The target is the intracellular proteinase inhibitor from Halobacterium.

Target sequence: MLDASVTASVVDGDLELAFTVRNTGDEPVECSFRDGQRVDAVAERDDDSERDADEVWRYGDGRLFSMALGTETIPTGGEATFDATWHDPDPGEYRVRVWLAATDADASAETRVSVA

Starting minibinder: RRHFEFDEEVIRENRPHLEELLRMFEEGAAEPGGEIPFRVRVDGRVVEDRISRRDLERLLRRIR

The predicted pose of the binder on its target:
Amino acid sequence: MLDASVTASVVDGDLELAFTVRNTGDEPVECSFRDGQRVDAVAERDDDSERDADEVWRYGDGRLFSMALGTETIPTGGEATFDATWHDPDPGEYRVRVWLAATDADASAETRVSVA
Amino acid sequence: RRHFEFDEEVIRENRPHLEELLRMFEEGAAEPGGEIPFRVRVDGRVVEDRISRRDLERLLRRIR
Repeated sequence: MLDASVTASVVDGDLELAFTVRNTGDEPVECSFRDGQRVDAVAERDDDSERDADEVWRYGDGRLFSMALGTETIPTGGEATFDATWHDPDPGEYRVRVWLAATDADASAETRVSVA
Repeated sequence: RRHFEFDEEVIRENRPHLEELLRMFEEGAAEPGGEIPFRVRVDGRVVEDRISRRDLERLLRRIR
């Protein structure tokens, strides 16, 4: 069983995301990946509208990843942390969602962040 | 044969991923003189290409 969380902070103008996946089960969880990408993320403006907003940033866009198959194993009671950075985002309020790019495991988290 | 263009901004934005590819060469992921496949999503499309160690090292030198 995987639980996930994400924290967001602004450091020197960049939005830094720390995505943590925890195995709360009693067996190791092996996550399979189709390529070198481990996480993906999107940001949408959160400007008082609950309507569909266009994503303003996608972590996986414009990034190169190897096409090597991979696995990551999270031991019983263990966790794994993955980082993603949004370079120099415009000021604003955002909803940011991050998820594990695994083919055989689901883990995602969302946070709201204010960029000044 | 490559379809993906590298300029300095692209190289800089992808430095950690390019360094990962270089580590794969160092760990023997390809034959000496060979290439490693990679992909990138551009405007909703996945572009696949390949890169040699020589070209990879040349790209990384451009941004110091």

All structures and binding effects here are predictions from scoring modelled interfaces, not measurements.

## Positions 18 and 40

What happens with methionine in place of Leu18 in the binder's first helix and alanine in place of Val40 in its first strand?

Predicted affinity falls, so the starting design remains the parent sequence. Both original residues touch target Leu64, and Val40 also meets target Gly62 and Arg63. The variant cannot be placed reliably, so poorer hydrophobic packing is only an inference.

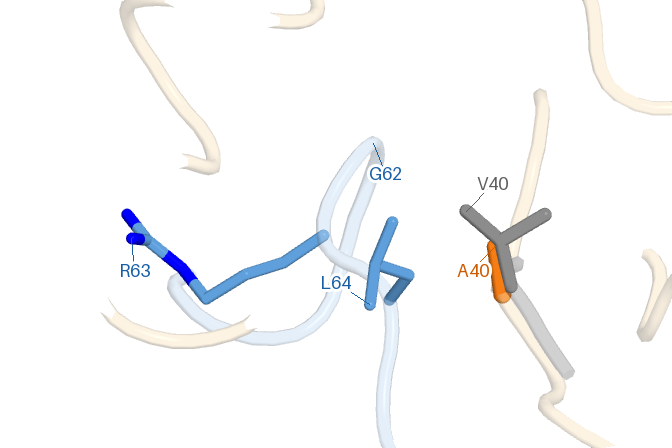
Alanine (orange) in place of Val40 (gray), with target Gly62, Arg63 and Leu64 (blue). Dashes in these pictures mark polar contacts in a single prediction; the text goes by what most predictions agree on, which may be fewer bonds.

## Positions 21 and 39

How does the binder fare with alanine in place of helix residue Leu21 and phenylalanine in place of strand residue Arg39?

Predicted affinity decreases sharply. Leu21 rests against target Ser66, while Arg39 forms a salt bridge with target Asp35 and a hydrogen bond with target Gln37. Phenylalanine cannot supply those polar bonds, but the variant's structure is uncertain and neither mutation can be singled out.

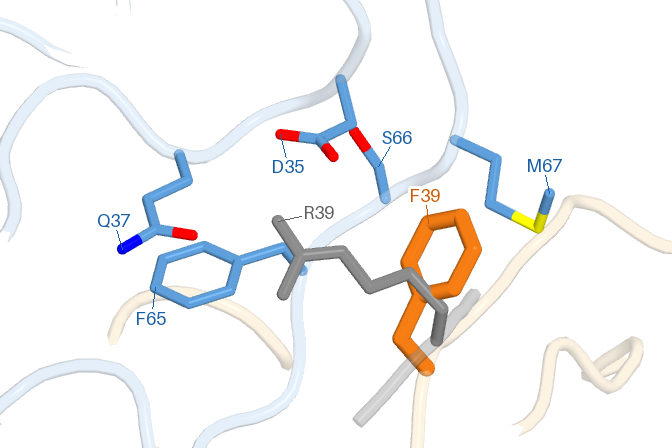
Phenylalanine in place of Arg39, overlaid on the parent's pose beside target Asp35, Gln37 and Phe65.

## Position 48

Does arginine in place of Glu48, on the binder's second strand, make a difference?

Predicted affinity is essentially unchanged, and the mutation is not kept. Either side chain lies against target Met67, suggesting that charge matters little to this contact.

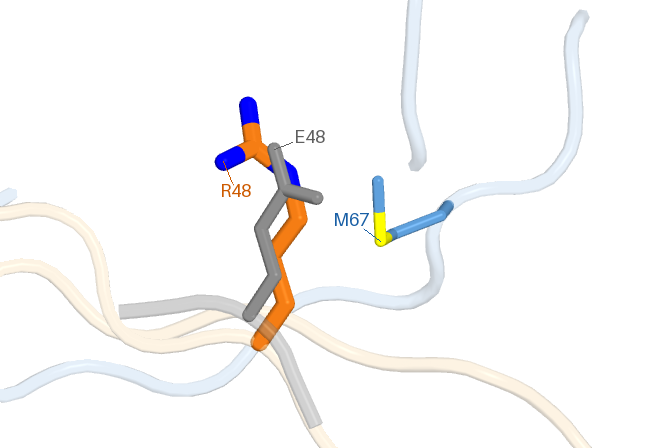
Arginine in place of Glu48, beside target Met67.

## Positions 14 and 39

What follows from leucine in place of Asn14 in the binder's helix, with lysine in place of Arg39?

The pair is predicted to impair binding severely, and no dependable complex emerges. Asn14 hydrogen-bonds to the backbone of target Gly62 and Leu64, which a leucine side chain cannot do. Lysine keeps arginine's charge but lacks its branched hydrogen-bonding group. Either loss could matter.

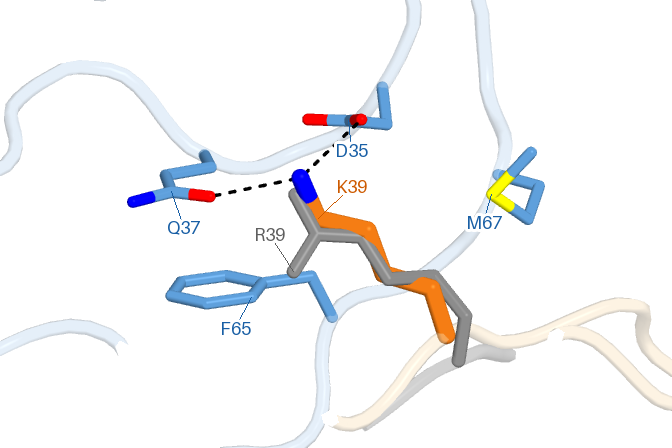
Lysine in place of Arg39, with target Asp35, Gln37, Phe65 and Met67.

## Position 14

What does serine in place of binder Asn14 do?

Predicted affinity rises, and this variant becomes the parent sequence. Serine gives up the bond to target Gly62 but keeps the one to the backbone of target Leu64 and packs against that residue. Binder Val10 now reaches target Gly62, and binder Glu13 gains packing and a backbone hydrogen bond with target Arg63. The smaller side chain may let the helix settle closer.

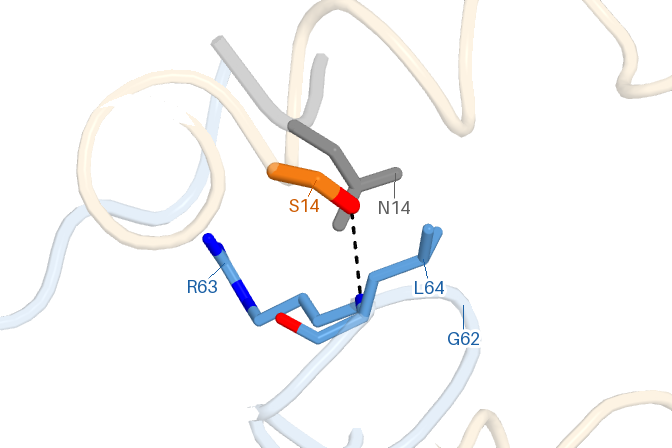
Serine in place of Asn14, with target Gly62, Arg63 and Leu64.

## Position 17

How does aspartate in place of His17, in the binder's helix, compare?

It is inferior by the score. Aspartate gains a salt bridge with target Arg63 and still touches target Phe65, but histidine's hydrogen bond to target Tyr59 disappears. That bond and the ring's packing may be worth more than the new charge pair.

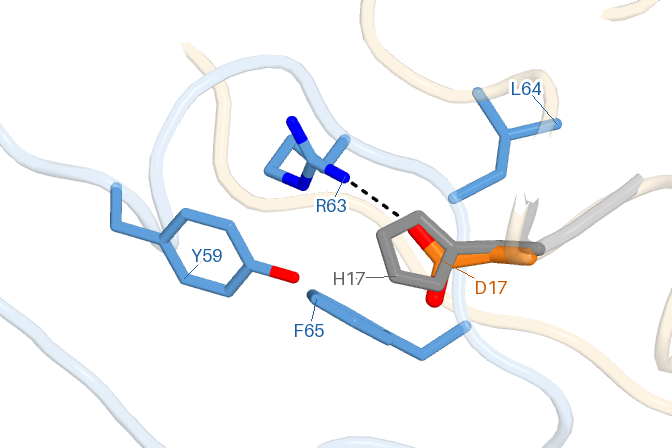
Aspartate in place of His17, among target Tyr59, Arg63 and Phe65.

## Position 38

What is the effect of methionine in place of Phe38, on the binder's first strand?

Predicted affinity decreases. Phenylalanine contacts target Leu64, and methionine reaches target Phe65 and Ser66 as well. However, binder His17 loses its bond to target Tyr59, and binder Met24 leaves target Ser66. A rigid ring may support the neighbouring helix better than a flexible chain.

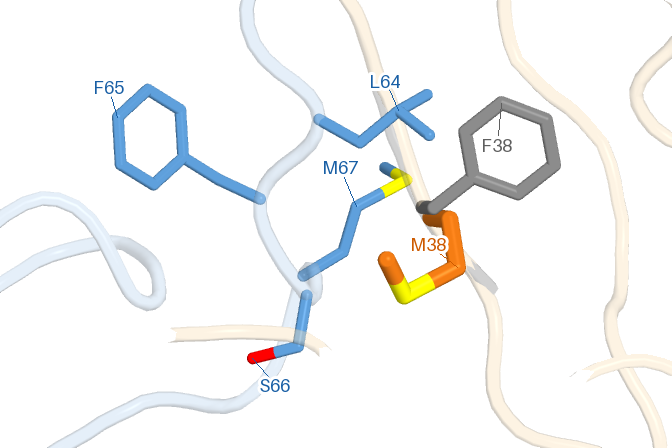
Methionine in place of Phe38, with target Leu64, Phe65 and Ser66.

## Position 39

What about glutamine in place of binder Arg39?

This mutation is predicted to impair binding. Backbone pairing with target Phe65 survives, but the salt bridge to target Asp35 becomes an ordinary hydrogen bond. The bond to target Gln37 and the packing against Phe65 also vanish, so the shorter, neutral side chain probably engages this patch less fully.

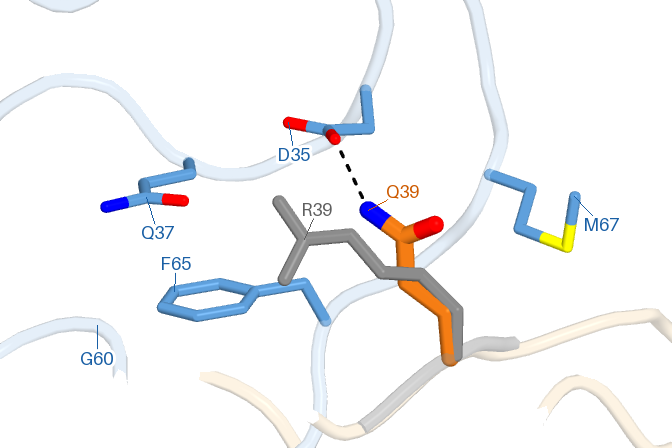
Glutamine in place of Arg39, near target Asp35, Gln37 and Phe65.

## Position 38

How does the binder respond to tyrosine in place of Phe38?

The two are about level by the score, and phenylalanine stays. Tyrosine's ring preserves the contact with target Leu64, while its hydroxyl finds no partner on the target.

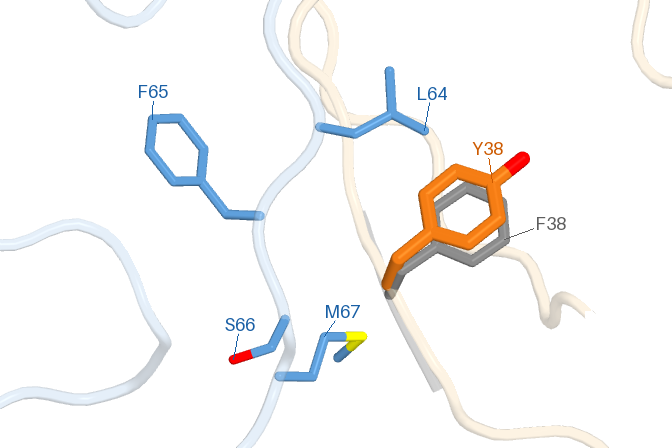
Tyrosine in place of Phe38, alongside target Leu64 through Met67.

## Positions 18 and 21

What comes of arginine in place of Leu18 and glutamate in place of Leu21, both in the binder's helix?

Predicted affinity falls steeply. The leucines cover target Leu64 and Ser66, respectively. Burying charges there would plausibly be costly, though the model offers no trustworthy arrangement to confirm this.

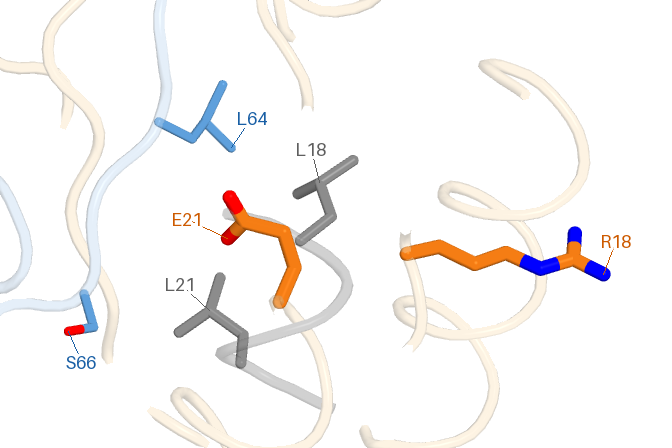
Arginine in place of Leu18 and glutamate in place of Leu21, overlaid on the parent's pose beside target Leu64 and Ser66.

## Positions 13 and 40

What if the binder carries aspartate in place of helix residue Glu13 and isoleucine in place of strand residue Val40?

Predicted affinity increases, and both mutations join the parent sequence. Asp13 keeps the backbone hydrogen bond and packing with target Arg63, but loses that salt bridge and a contact with target His87. Ile40, like valine, touches target Gly62 through Leu64. Binder Val10 leaves target Gly62, and binder Pro37 loses its backbone bond to target Met67. These contacts do not explain the gain, although isoleucine may fill the space better.

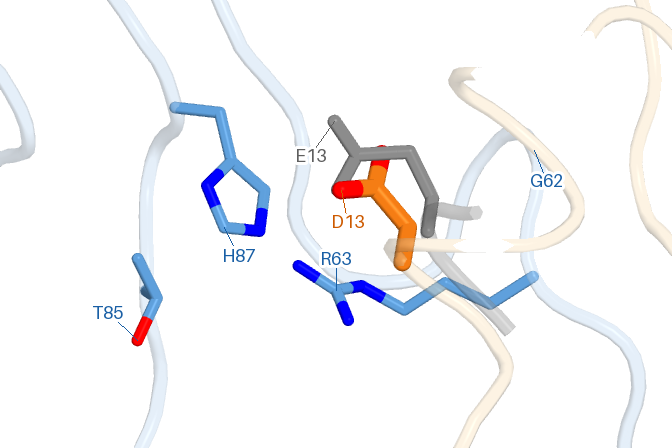
Aspartate in place of Glu13, with target Arg63 and His87.

## Positions 17 and 40

Where do arginine in place of His17 and leucine in place of Ile40 leave the binder?

This variant is far inferior by the score. Leu40 meets the same target residues as isoleucine, whereas Arg17 lacks the hydrogen bond to target Tyr59. Binder Met24 also loses its contact, though binder Val10, Pro37 and Arg39 gain some. The missing Tyr59 bond echoes the Asp17 variant, but leucine's different branching could also contribute.

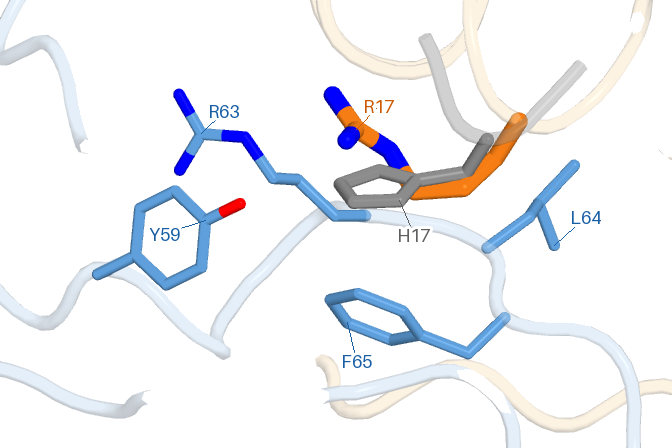
Arginine in place of His17, near target Tyr59, Leu64 and Phe65.

## Position 14

What results from glutamate in place of binder Ser14?

A large fall in predicted affinity follows, with no clear binding geometry. Serine hydrogen-bonds to the backbone of target Leu64, and a long, charged side chain probably fits poorly so close to the target's main chain.

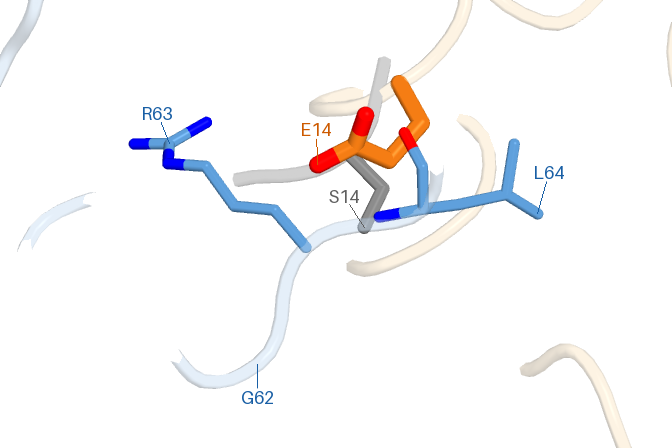
Glutamate in place of Ser14, beside target Gly62 through Leu64.

## Position 21

Does methionine in place of Leu21, in the binder's helix, change anything?

It is predicted to improve binding and enters the parent sequence. Methionine retains the contact with target Ser66, which binder Met24 loses, and binder Pro37 regains its backbone bond to target Met67. The flexible side chain may help the strand seat itself.

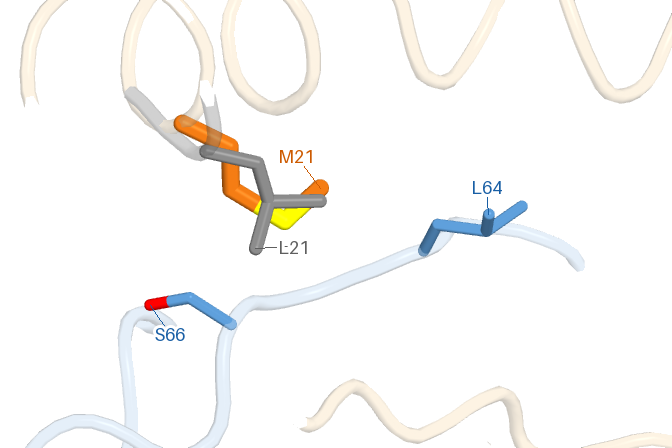
Methionine in place of Leu21, with target Leu64 and Ser66.

## Position 14

How does asparagine in place of binder Ser14, restoring the starting residue, turn out?

Predicted affinity decreases greatly, and the binder's placement becomes uncertain. Asparagine bonds to the target backbone in the starting design, so context seems to matter. The mutations since adopted at binder positions 13, 21 and 40 may favor serine's close fit against target Leu64.

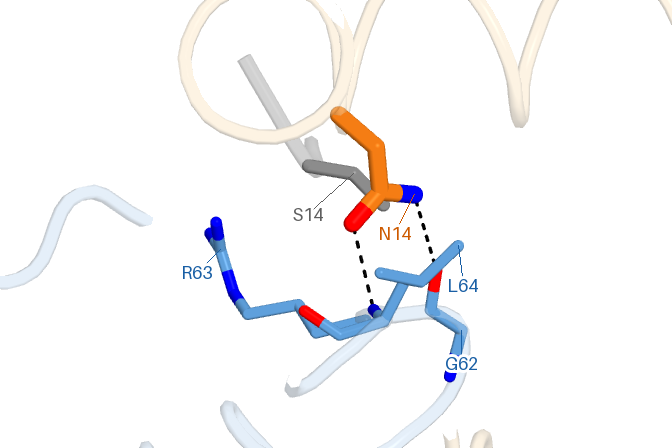
Asparagine in place of Ser14, near target Gly62 through Leu64.

## Positions 39 and 40

What do tyrosine in place of Arg39 and valine in place of Ile40 do on the binder's first strand?

Predicted affinity holds roughly steady, and the parent sequence stands. Tyrosine forms no salt bridge, yet it hydrogen-bonds to target Asp35 and Gln37 and keeps the packing and backbone bond with target Phe65, which may compensate. Valine has the same partners as isoleucine, although the mutations could have offsetting effects.

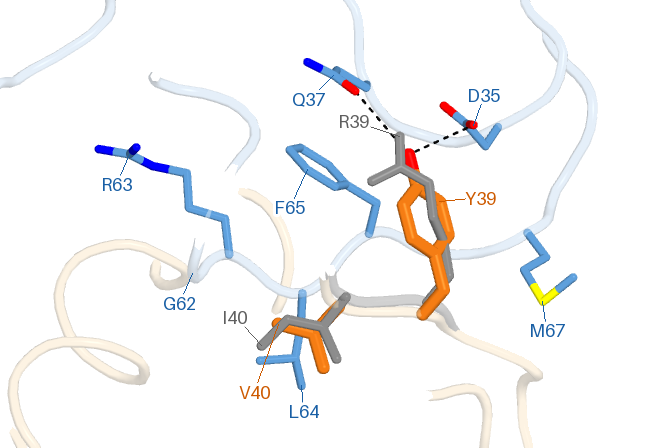
Tyrosine in place of Arg39 and valine in place of Ile40, with target Asp35, Gln37 and Gly62 through Phe65.

## Positions 36 and 41

How do tyrosine in place of Ile36 and tryptophan in place of Arg41, on the same strand, perform?

Together they are predicted to impair binding heavily. Ile36 only grazes target Ser66, whereas tyrosine lies against it and target Ala68. Tryptophan keeps the backbone bond to target Gly62 but forfeits arginine's salt bridges to target Asp40 and Asp61. That loss is the likelier cause, though it is not tested alone.

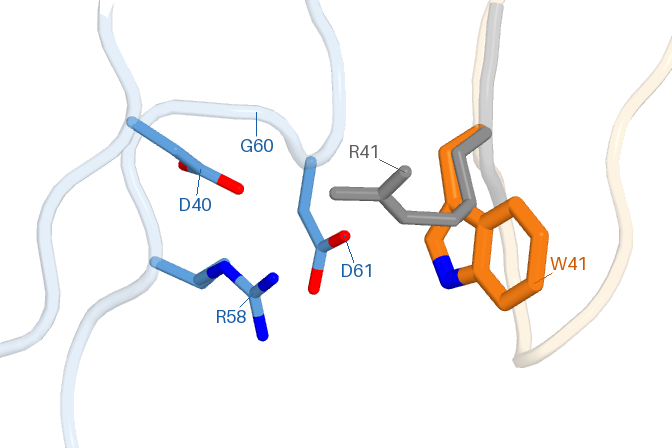
Tryptophan in place of Arg41, with target Asp40, Arg58 and Asp61.

## What the predictions favor

The best design, far superior to the start by the score, has aspartate in place of Glu13, serine in place of Asn14, methionine in place of Leu21 and isoleucine in place of Val40.

Final sequence: RRHFEFDEEVIRDSRPHLEEMLRMFEEGAAEPGGEIPFRIRVDGRVVEDRISRRDLERLLRRIR

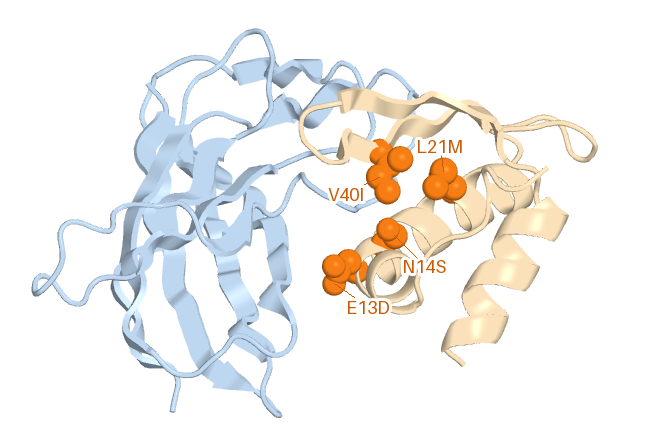
The final complex, with the target pale blue, the binder pale orange and the side chains that differ from the start as orange spheres.

The predictions favor a binder that holds the target's Gly62 to Met67 loop with a helix and a strand, pairing backbones through binder positions 37, 39 and 41. Hydrophobic binder residues Phe6, Leu18, Phe38 and Ile40 surround target Leu64, with an aromatic ring preferred at 38. On the helix, they favor a small serine at 14, histidine at 17 to reach target Tyr59, and methionine at 21 against target Ser66. Binder Asp13 and Ile40 are supported only as a pair.

Binder position 39 appears to need a side chain that bonds to both target Asp35 and Gln37, as arginine and tyrosine do, while arginine at 41 suits target Asp40 and Asp61. The predictions argue against larger residues at binder position 14, aspartate at 17, methionine at 38 and glutamine at 39. Paired mutations also caution against charging the hydrophobic helix face or giving up the salt bridges at 41.